Side-chain swaps in a minibinder against a leucine rich repeat variant

A phenylalanine on one helix of the target, a leucine rich repeat variant from Actinomycetes, marked the site studied here. It formed an aromatic patch with nearby tryptophans, bordered by arginines and acidic residues. The starting design, a 73-residue minibinder, laid its third helix across this surface.

Target sequence: MIETVQEFIRLVNSADSADRKRAAWEEAQSSVWLTLIENHPEMRFWVAHNRTVPDDVLRKLASDLDWRVRDRIATKNACPSQILELLSHDENEAVASTVAGHPNTPTSALQGLERHPSGNVREKASRQLSKRGEPSVMSDNPASGGEHVQ

Starting binder sequence: LFNIDADNMTFKELVEFVMKQFFNKEYLKDFKKQVAKDVKEFEKINKKDGKKITEESMKQIAWKNFLKVLDKE

Predicted complex (target, then binder):
Amino acid sequence: MIETVQEFIRLVNSADSADRKRAAWEEAQSSVWLTLIENHPEMRFWVAHNRTVPDDVLRKLASDLDWRVRDRIATKNACPSQILELLSHDENEAVASTVAGHPNTPTSALQGLERHPSGNVREKASRQLSKRGEPSVMSDNPASGGEHVQ
Amino acid sequence: LFNIDADNMTFKELVEFVMKQFFNKEYLKDFKKQVAKDVKEFEKINKKDGKKITEESMKQIAWKNFLKVLDKE
């Protein structure tokens, strides 16, 4: 267990890969995480990267000004659907793209992403809906959405 | 160690930054190779549609591959 803010910072900055692995995999008390995200903005990405960070800290980081922090949250396999719903409206195309490809993204959020300004995001959202057997809102063919001919 | 402002970096600067952050040489070799492959694949696919790769697209490719290397470590 990581017991202090300063221990986490040391582990992240260490040249030893075992120390960096501890920073990525070990638990800490919520007070350690909350102090890191409030007082050490340079550490927020590394807090987001940690595999044990509780959902209340993930929710705070999902609203971070840095899109890379938000994207790290969106890439988590167990990312809560409520966070993915929030991030489906993200201004950053890379974040929206991550959300469009995520298995936990709610169907209604994916349907919203089919109207995204980016064609890459729209295509990913449609593909994810098709994989789930969910209806597309952009259908030219009501059966399941169009197939592309190469 | 890790204090980046990728929004102010070029693609080349971002790749160089990533190369400096890892101590496992094999992961760095794979990162560089995979970024180059993904950029070429993007260009190949989008050449048929008349679209060119942008600086932002290359940075997103580098970022996604950085996350893959980071997840291996």

All structures, and the direction of every change in binding, were predicted by computation, and none was confirmed by measurement. Each design made one swap in the parent sequence, meaning the best-ranked sequence at that point, and was compared with it.

1. On a first pass, Ala6Glu seemed neutral for predicted binding. Ala6, in the binder's opening loop, only grazed target Arg68, and the glutamate found no lasting partner. An opposite charge in the vicinity was evidently not enough to produce a salt bridge, and the alanine was kept.

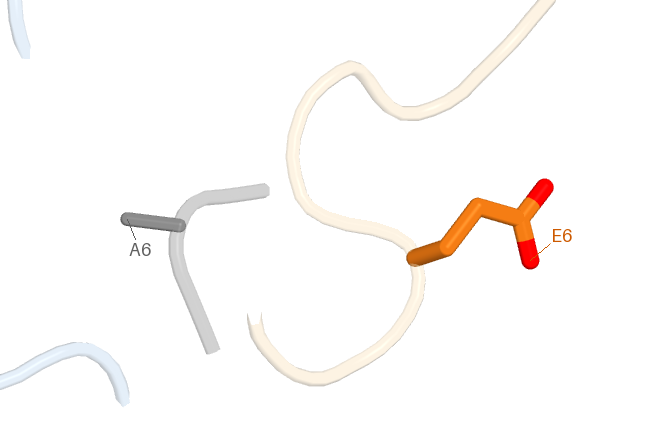
Ala6Glu is shown with the old binder laid onto the new pose, the old side chain gray and the new one orange; target residues, blue in the close-ups, are too distant to appear here. Only one of the repeated predictions is pictured each time, with dashes for its possible hydrogen bonds; the text counts only contacts that most of the models share.

2. With Lys48Tyr, modelled binding moved neither up nor down relative to the parent sequence. Neither residue, on the binder's second helix, held a steady contact with the target. Elsewhere, binder Asp71 lost its salt bridge to target Arg51 at no apparent cost. The swap was not retained.

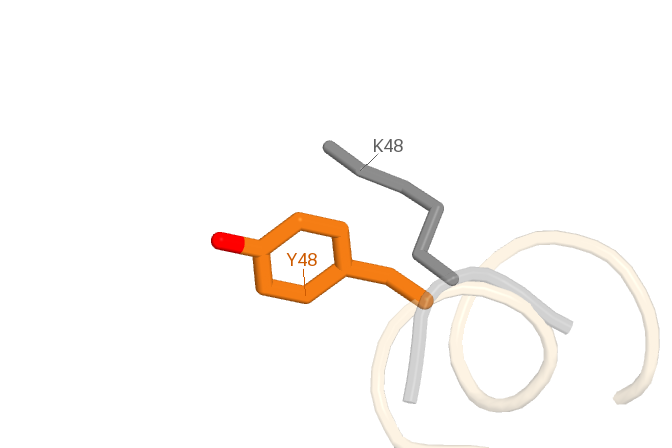
Lys48Tyr is shown with the old binder superimposed on the new pose and no target residue near enough to draw.

3. Trp63Arg, set against the parent sequence, left a large advantage in predicted binding with the parent. From the third helix, Trp63 had rested against target Phe45, Trp67 and Arg68 and hydrogen-bonded to target Asp71. The arginine design could not be placed reliably, so its contacts were unknown. A long cationic side chain was plausibly ill suited to a partly hydrophobic site beside target Arg68. The tryptophan stayed.

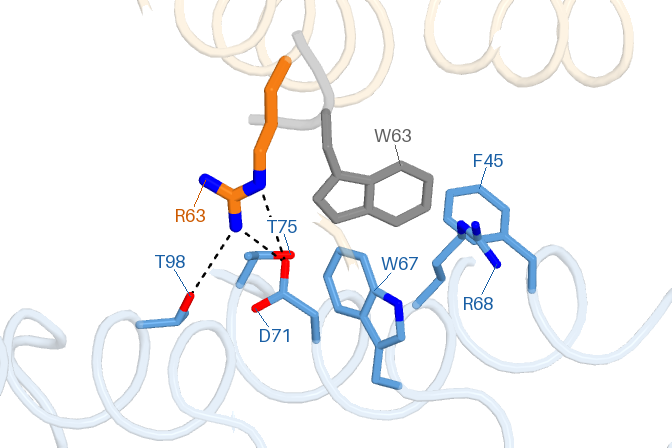
Trp63Arg is shown with target Phe45, Trp67, Arg68, Asp71, Thr75 and Thr98.

4. Phe23Trp appeared to make little difference to computed binding. In a binder loop, Phe23 had brushed target Ala15, whereas the larger indole lay against target Arg20. Aromatic rings often pair well with arginine, but this contact brought no clear benefit, and the parent sequence was unchanged.

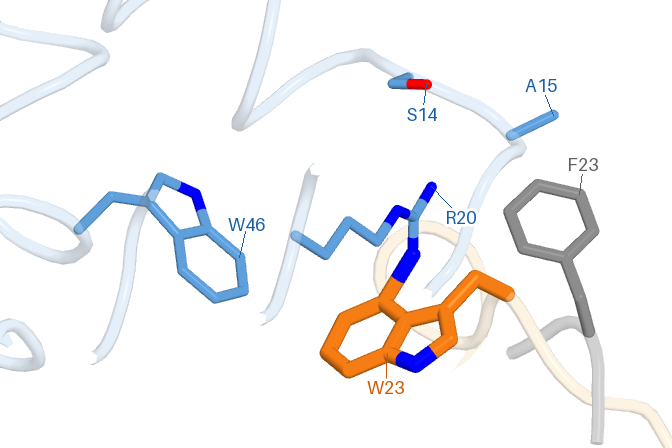
Phe23Trp is shown with target Ser14, Ala15, Arg20 and Trp46.

5. After Asp5Val, predicted binding stayed about level with that of the parent sequence. This position in the binder's opening loop made no persistent target contact in either form, which probably explained its indifference to an acidic or a hydrophobic side chain. The aspartate was kept.

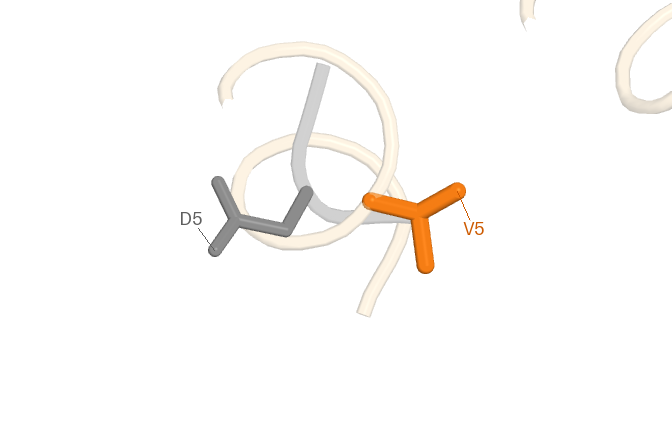
Asp5Val is shown with the old binder overlaid on the new pose and no target residue within drawing range.

6. Ala6Leu against the parent sequence was a tie in predicted binding. Unlike alanine, the leucine settled against target Arg68, adding a backbone hydrogen bond. However, like charges also drew together, with binder Asp7 near target Asp66 and binder Lys59 near target Arg68. Repulsion may have offset the packing, and the swap was set aside.

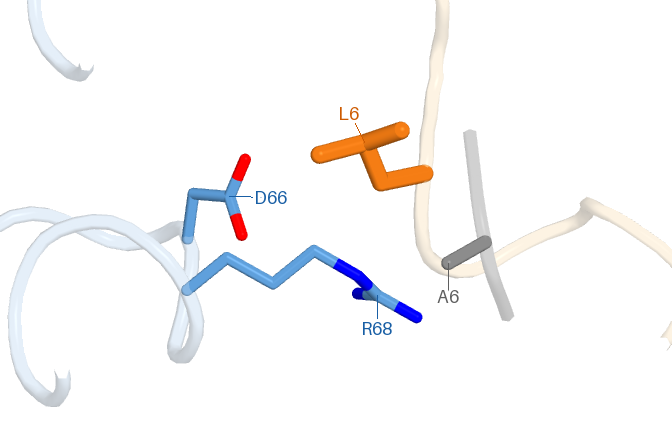
Ala6Leu is shown with target Asp66 and Arg68.

7. Ser57Gln seemed, in the prediction, to help binding. Ser57 on the third helix had no steady partner, while the glutamine lay against target Glu93 and hydrogen-bonded to it. The binder's second helix also engaged: Phe42 met target Asn120, Ile45 met target Glu123, and Lys48 formed a salt bridge with that same glutamate. Binder Phe66, meanwhile, left target Phe45. The longer amide probably spanned a gap that serine could not, though the broader interface may also have contributed. This design became the parent sequence.

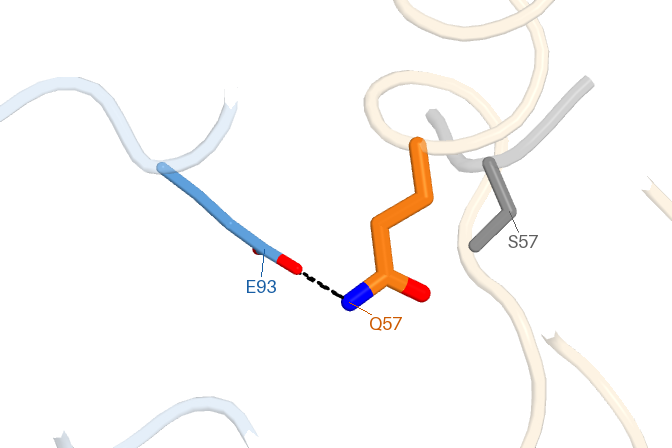
Ser57Gln is shown with target Glu93.

8. With Trp63Thr, computed binding neither rose nor fell appreciably. Threonine kept the packing against target Trp67 and Arg68 but no longer reached Phe45. Binder Gln60 gained a hydrogen bond to target Asn92, while binder Leu70 left target His49, and salt bridges were lost from binder Lys64 to target Asp71 and from binder Glu73 to target Arg20. The indole thus appeared dispensable in this background, suggesting that arginine had fared badly because of what it introduced, although the two swaps had different parents. Trp63 was retained.

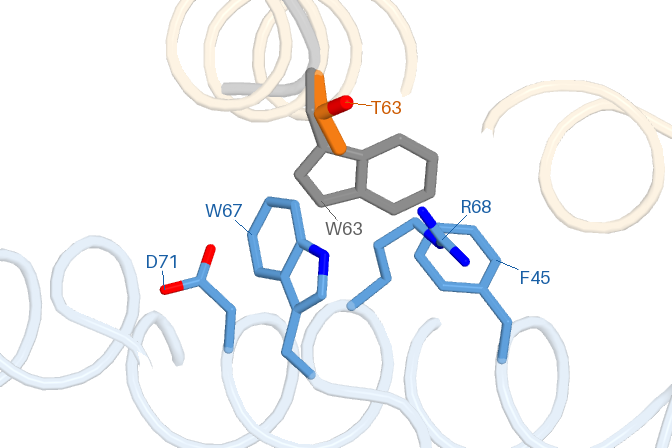
Trp63Thr is shown with target Phe45, Trp67, Arg68 and Asp71.

9. Leu67Val, compared with the parent sequence, gave the advantage in predicted binding to the variant. Both side chains, on the third helix, sat against target Phe45 and Arg72. Binder Gln60 gained a hydrogen bond to target Asn92, binder Lys64 lost its salt bridge to target Asp71, and binder Leu70 parted from target His49. These shifts had also accompanied the neutral Trp63Thr, so the contacts did not explain the gain; the shorter side chain may simply have fitted better. Val67 was carried forward.

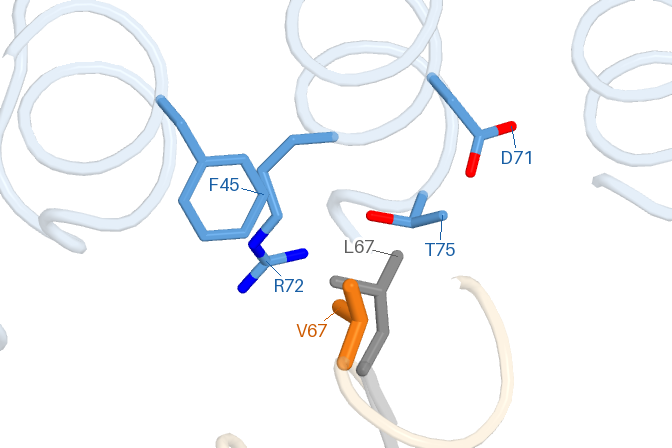
Leu67Val is shown with target Phe45, Asp71, Arg72 and Thr75.

10. Lys64His looked neutral for modelled binding. Lys64, on the third helix, had packed against target Ala94 and hydrogen-bonded to its backbone and to target Thr98, while lying near the like charge of target Lys124. Histidine preserved the packing and hydrogen bonds, bonded to target Asp71 as well, and avoided that charge pairing. The binder's loops gained contacts with target Asn13, Arg20 and Trp46, but its Gln57 stopped packing against target Glu93 and its Gln60 released target Asn92. Gains and losses may have balanced, and the lysine stayed.

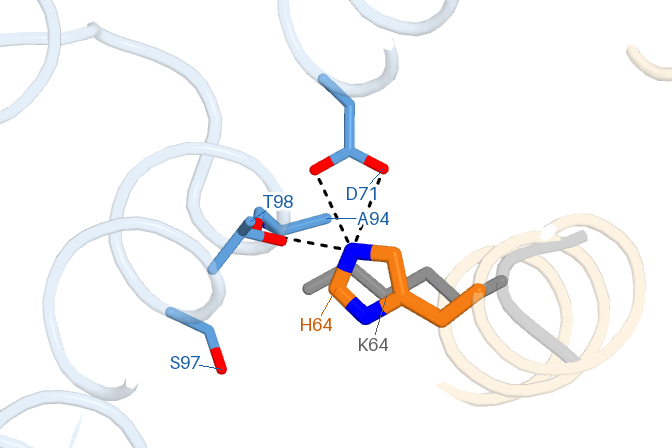
Lys64His is shown with target Asp71, Ala94, Ser97 and Thr98.

11. After Phe2Ala, predicted binding moved upward relative to the parent sequence. Near the binder's amino terminus, the phenyl ring had leaned on target Trp46. With alanine, a backbone hydrogen bond to Trp46 took its place, and binder Leu1 packed against that tryptophan. Removing the ring perhaps let the main chain approach more closely. Ala2 entered the parent sequence.

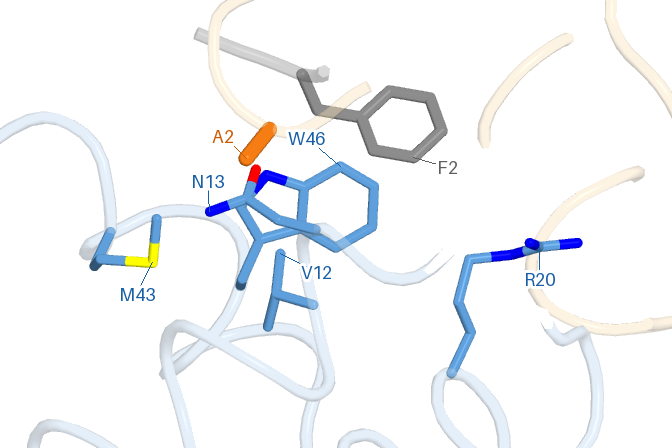
Phe2Ala is shown with target Val12, Asn13, Arg20, Met43 and Trp46.

12. Between Asp7Tyr and the parent sequence, predicted binding favored the parent. Asp7, in the opening loop, had formed a salt bridge with target Arg68. Tyrosine instead lay against target Asp66 and Arg68, and the bridge between binder Lys48 and target Glu123 disappeared. Either the lost charge or the added bulk could have been responsible, and this design alone could not distinguish them. The swap was dropped.

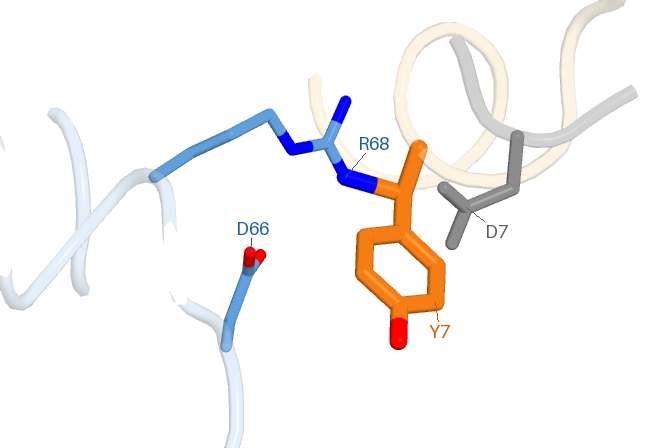
Asp7Tyr is shown with target Asp66 and Arg68.

13. Asp7Met appeared to hurt computed binding. The salt bridge to target Arg68 gave way to a glancing contact, so the loop carried a longer, nonpolar side chain with apparently little to bury it against. Asp7 was again kept.

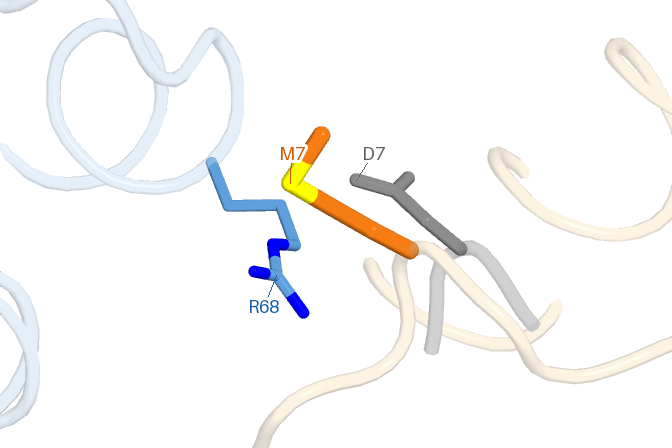
Asp7Met is shown with target Arg68.

14. With Lys64Met, modelled binding moved downward from that of the parent sequence. In this comparison, the lysine showed a salt bridge to target Asp71 alongside its hydrogen bonds to target Thr98 and the Ala94 backbone. Methionine retained only the packing against Ala94. Since histidine had been tolerated, hydrogen bonding seemed more important here than a full positive charge. The lysine was retained.

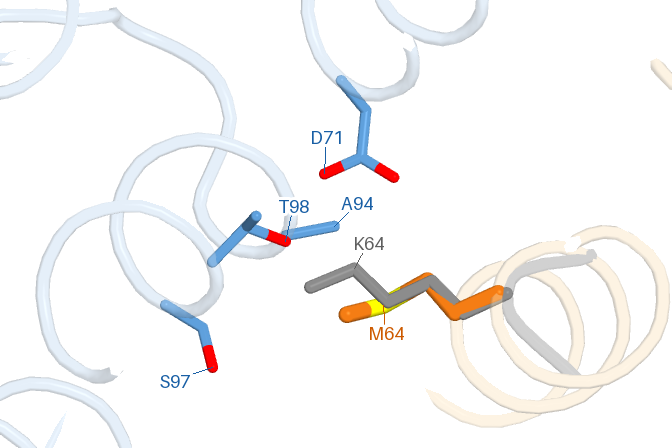
Lys64Met is shown with target Asp71, Ala94, Ser97 and Thr98.

15. Phe22Asp, weighed against the parent sequence, held the advantage in predicted binding. The loop residue Phe22 had only skimmed target Arg20, and the aspartate made no stable contact, so direct interactions did not account for the result. Removing a little-used hydrophobic ring, or adding negative charge in the general region of that arginine, may have helped. Asp22 was carried forward.

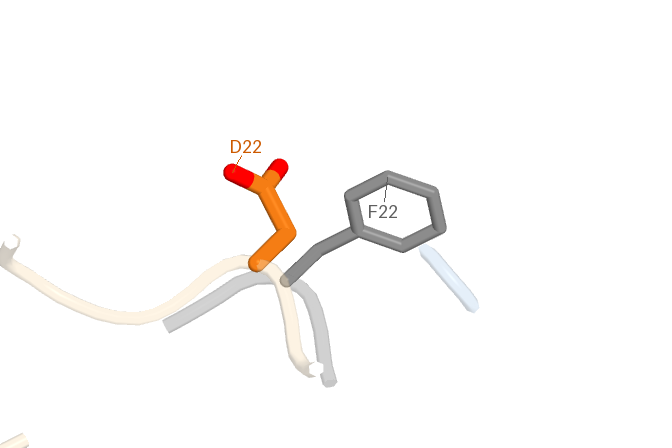
Phe22Asp is shown with no target residue close enough to be drawn.

16. Leu70Thr seemed to weaken predicted binding. Near the end of the third helix, Leu70 had nestled against target Phe45 and Trp46, whereas threonine scarcely reached Trp46 and His49. Binder Glu41 also lost its salt bridge to target Arg127. A short, polar side chain probably covered the aromatic patch poorly, and the leucine stayed.

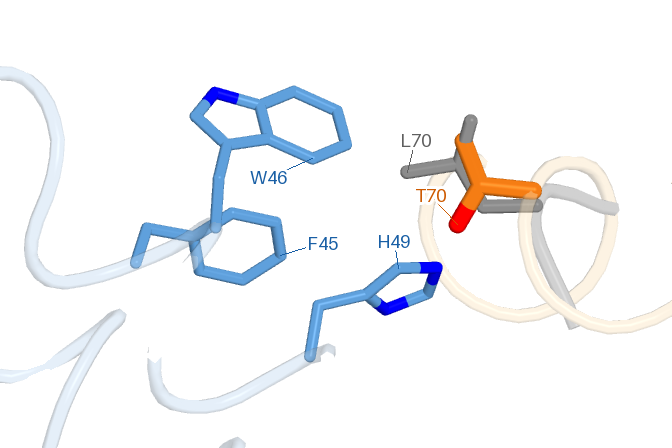
Leu70Thr is shown with target Phe45, Trp46 and His49.

17. After Phe42Trp, computed binding remained about where it had been. Both rings, on the second helix, rested on target Asn120, and the indole added a hydrogen bond to target Glu93. Binder Asn46 and Lys51 bonded to the backbones of target Gly119 and Pro117, respectively, and binder Lys64 met target Trp67. In exchange, binder Glu41 and Lys48 lost their salt bridges to target Arg127 and Glu123, and binder Gln57 lost its packing against target Glu93. The trade appeared even, and Phe42 was kept.

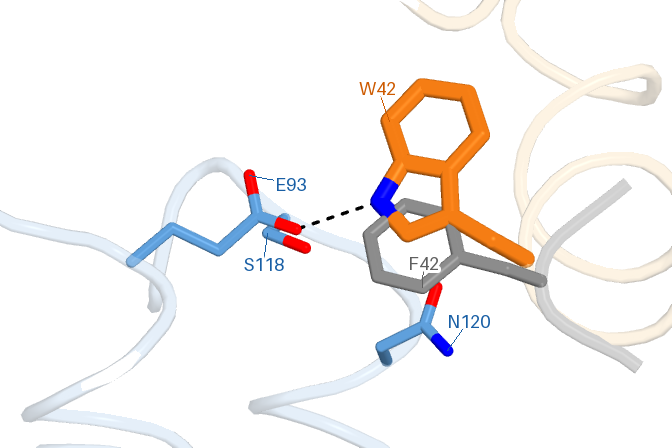
Phe42Trp is shown with target Glu93, Ser118 and Asn120.

18. Asp7Gly and the parent sequence tied in predicted binding. Glycine gave up the salt bridge and made only marginal contact with target Arg68. Loss of that bridge alone was therefore an unlikely explanation for the tyrosine and methionine results, which more plausibly reflected the cost of a large, hydrophobic side chain at this position. The parent sequence stood.

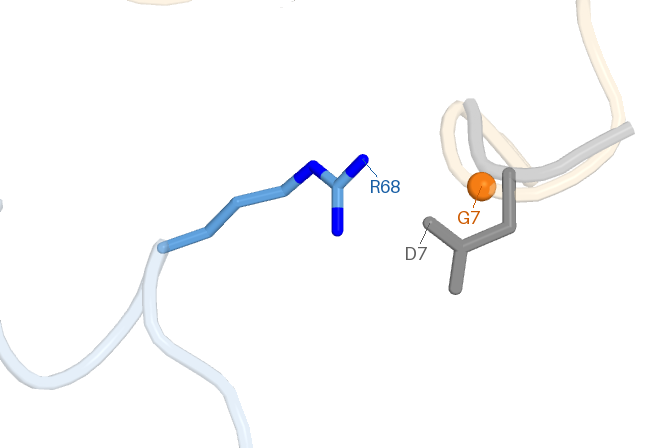
Asp7Gly is shown with target Arg68.

The best design overall combined Phe2Ala, Phe22Asp, Ser57Gln and Leu67Val. It ranked far above the start in predicted binding, and its interface was modelled with confidence.

Final binder sequence: LANIDADNMTFKELVEFVMKQDFNKEYLKDFKKQVAKDVKEFEKINKKDGKKITEEQMKQIAWKNFVKVLDKE

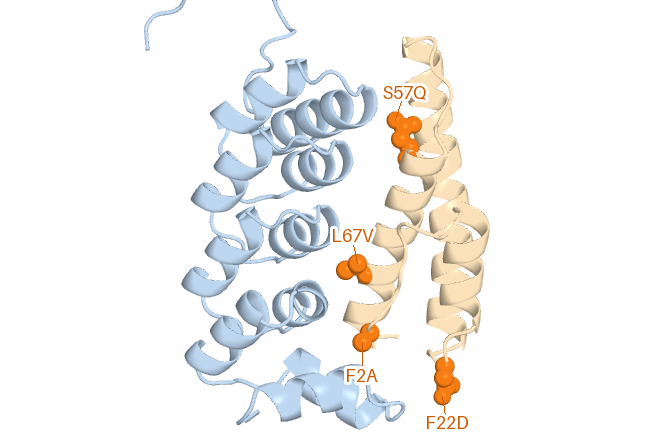
The whole final complex is shown with the target pale blue, the binder pale orange and the side chains that differ from the start as orange spheres.

Taken together, the predictions favored a binder whose third helix was hydrophobic over the target's aromatic patch and polar further along. Leucine at binder position 70 covered target Phe45 and Trp46, while the more compact valine was preferred at 67, against target Phe45 and Arg72. Binder position 63 accepted tryptophan or threonine against target Trp67 and Arg68. In the polar stretch, the predictions favored glutamine at 57, reaching target Glu93, and a hydrogen-bond donor, lysine or histidine, at 64, facing target Ala94 and Thr98. Binder Gln60 and Asp71, never themselves swapped, added bonds to target Asn92 and to target Arg51 and Arg72, respectively.

Around this core, the second helix supplied an aromatic ring at 42 against target Asn120, packing from Ile45, and salt bridges from Glu41, Lys48 and Asp49 to target Arg127, Glu123 and Arg122, although the separate worth of these contacts was not established. In the binder's loops, alanine at 2 and aspartate at 22 were each preferred to phenylalanine, while the swaps at 5, 6 and 23 mattered little. The predictions disfavored bulky hydrophobic residues at binder position 7, a nonpolar side chain at 64, a short polar one at 70 and, most strongly, arginine at 63.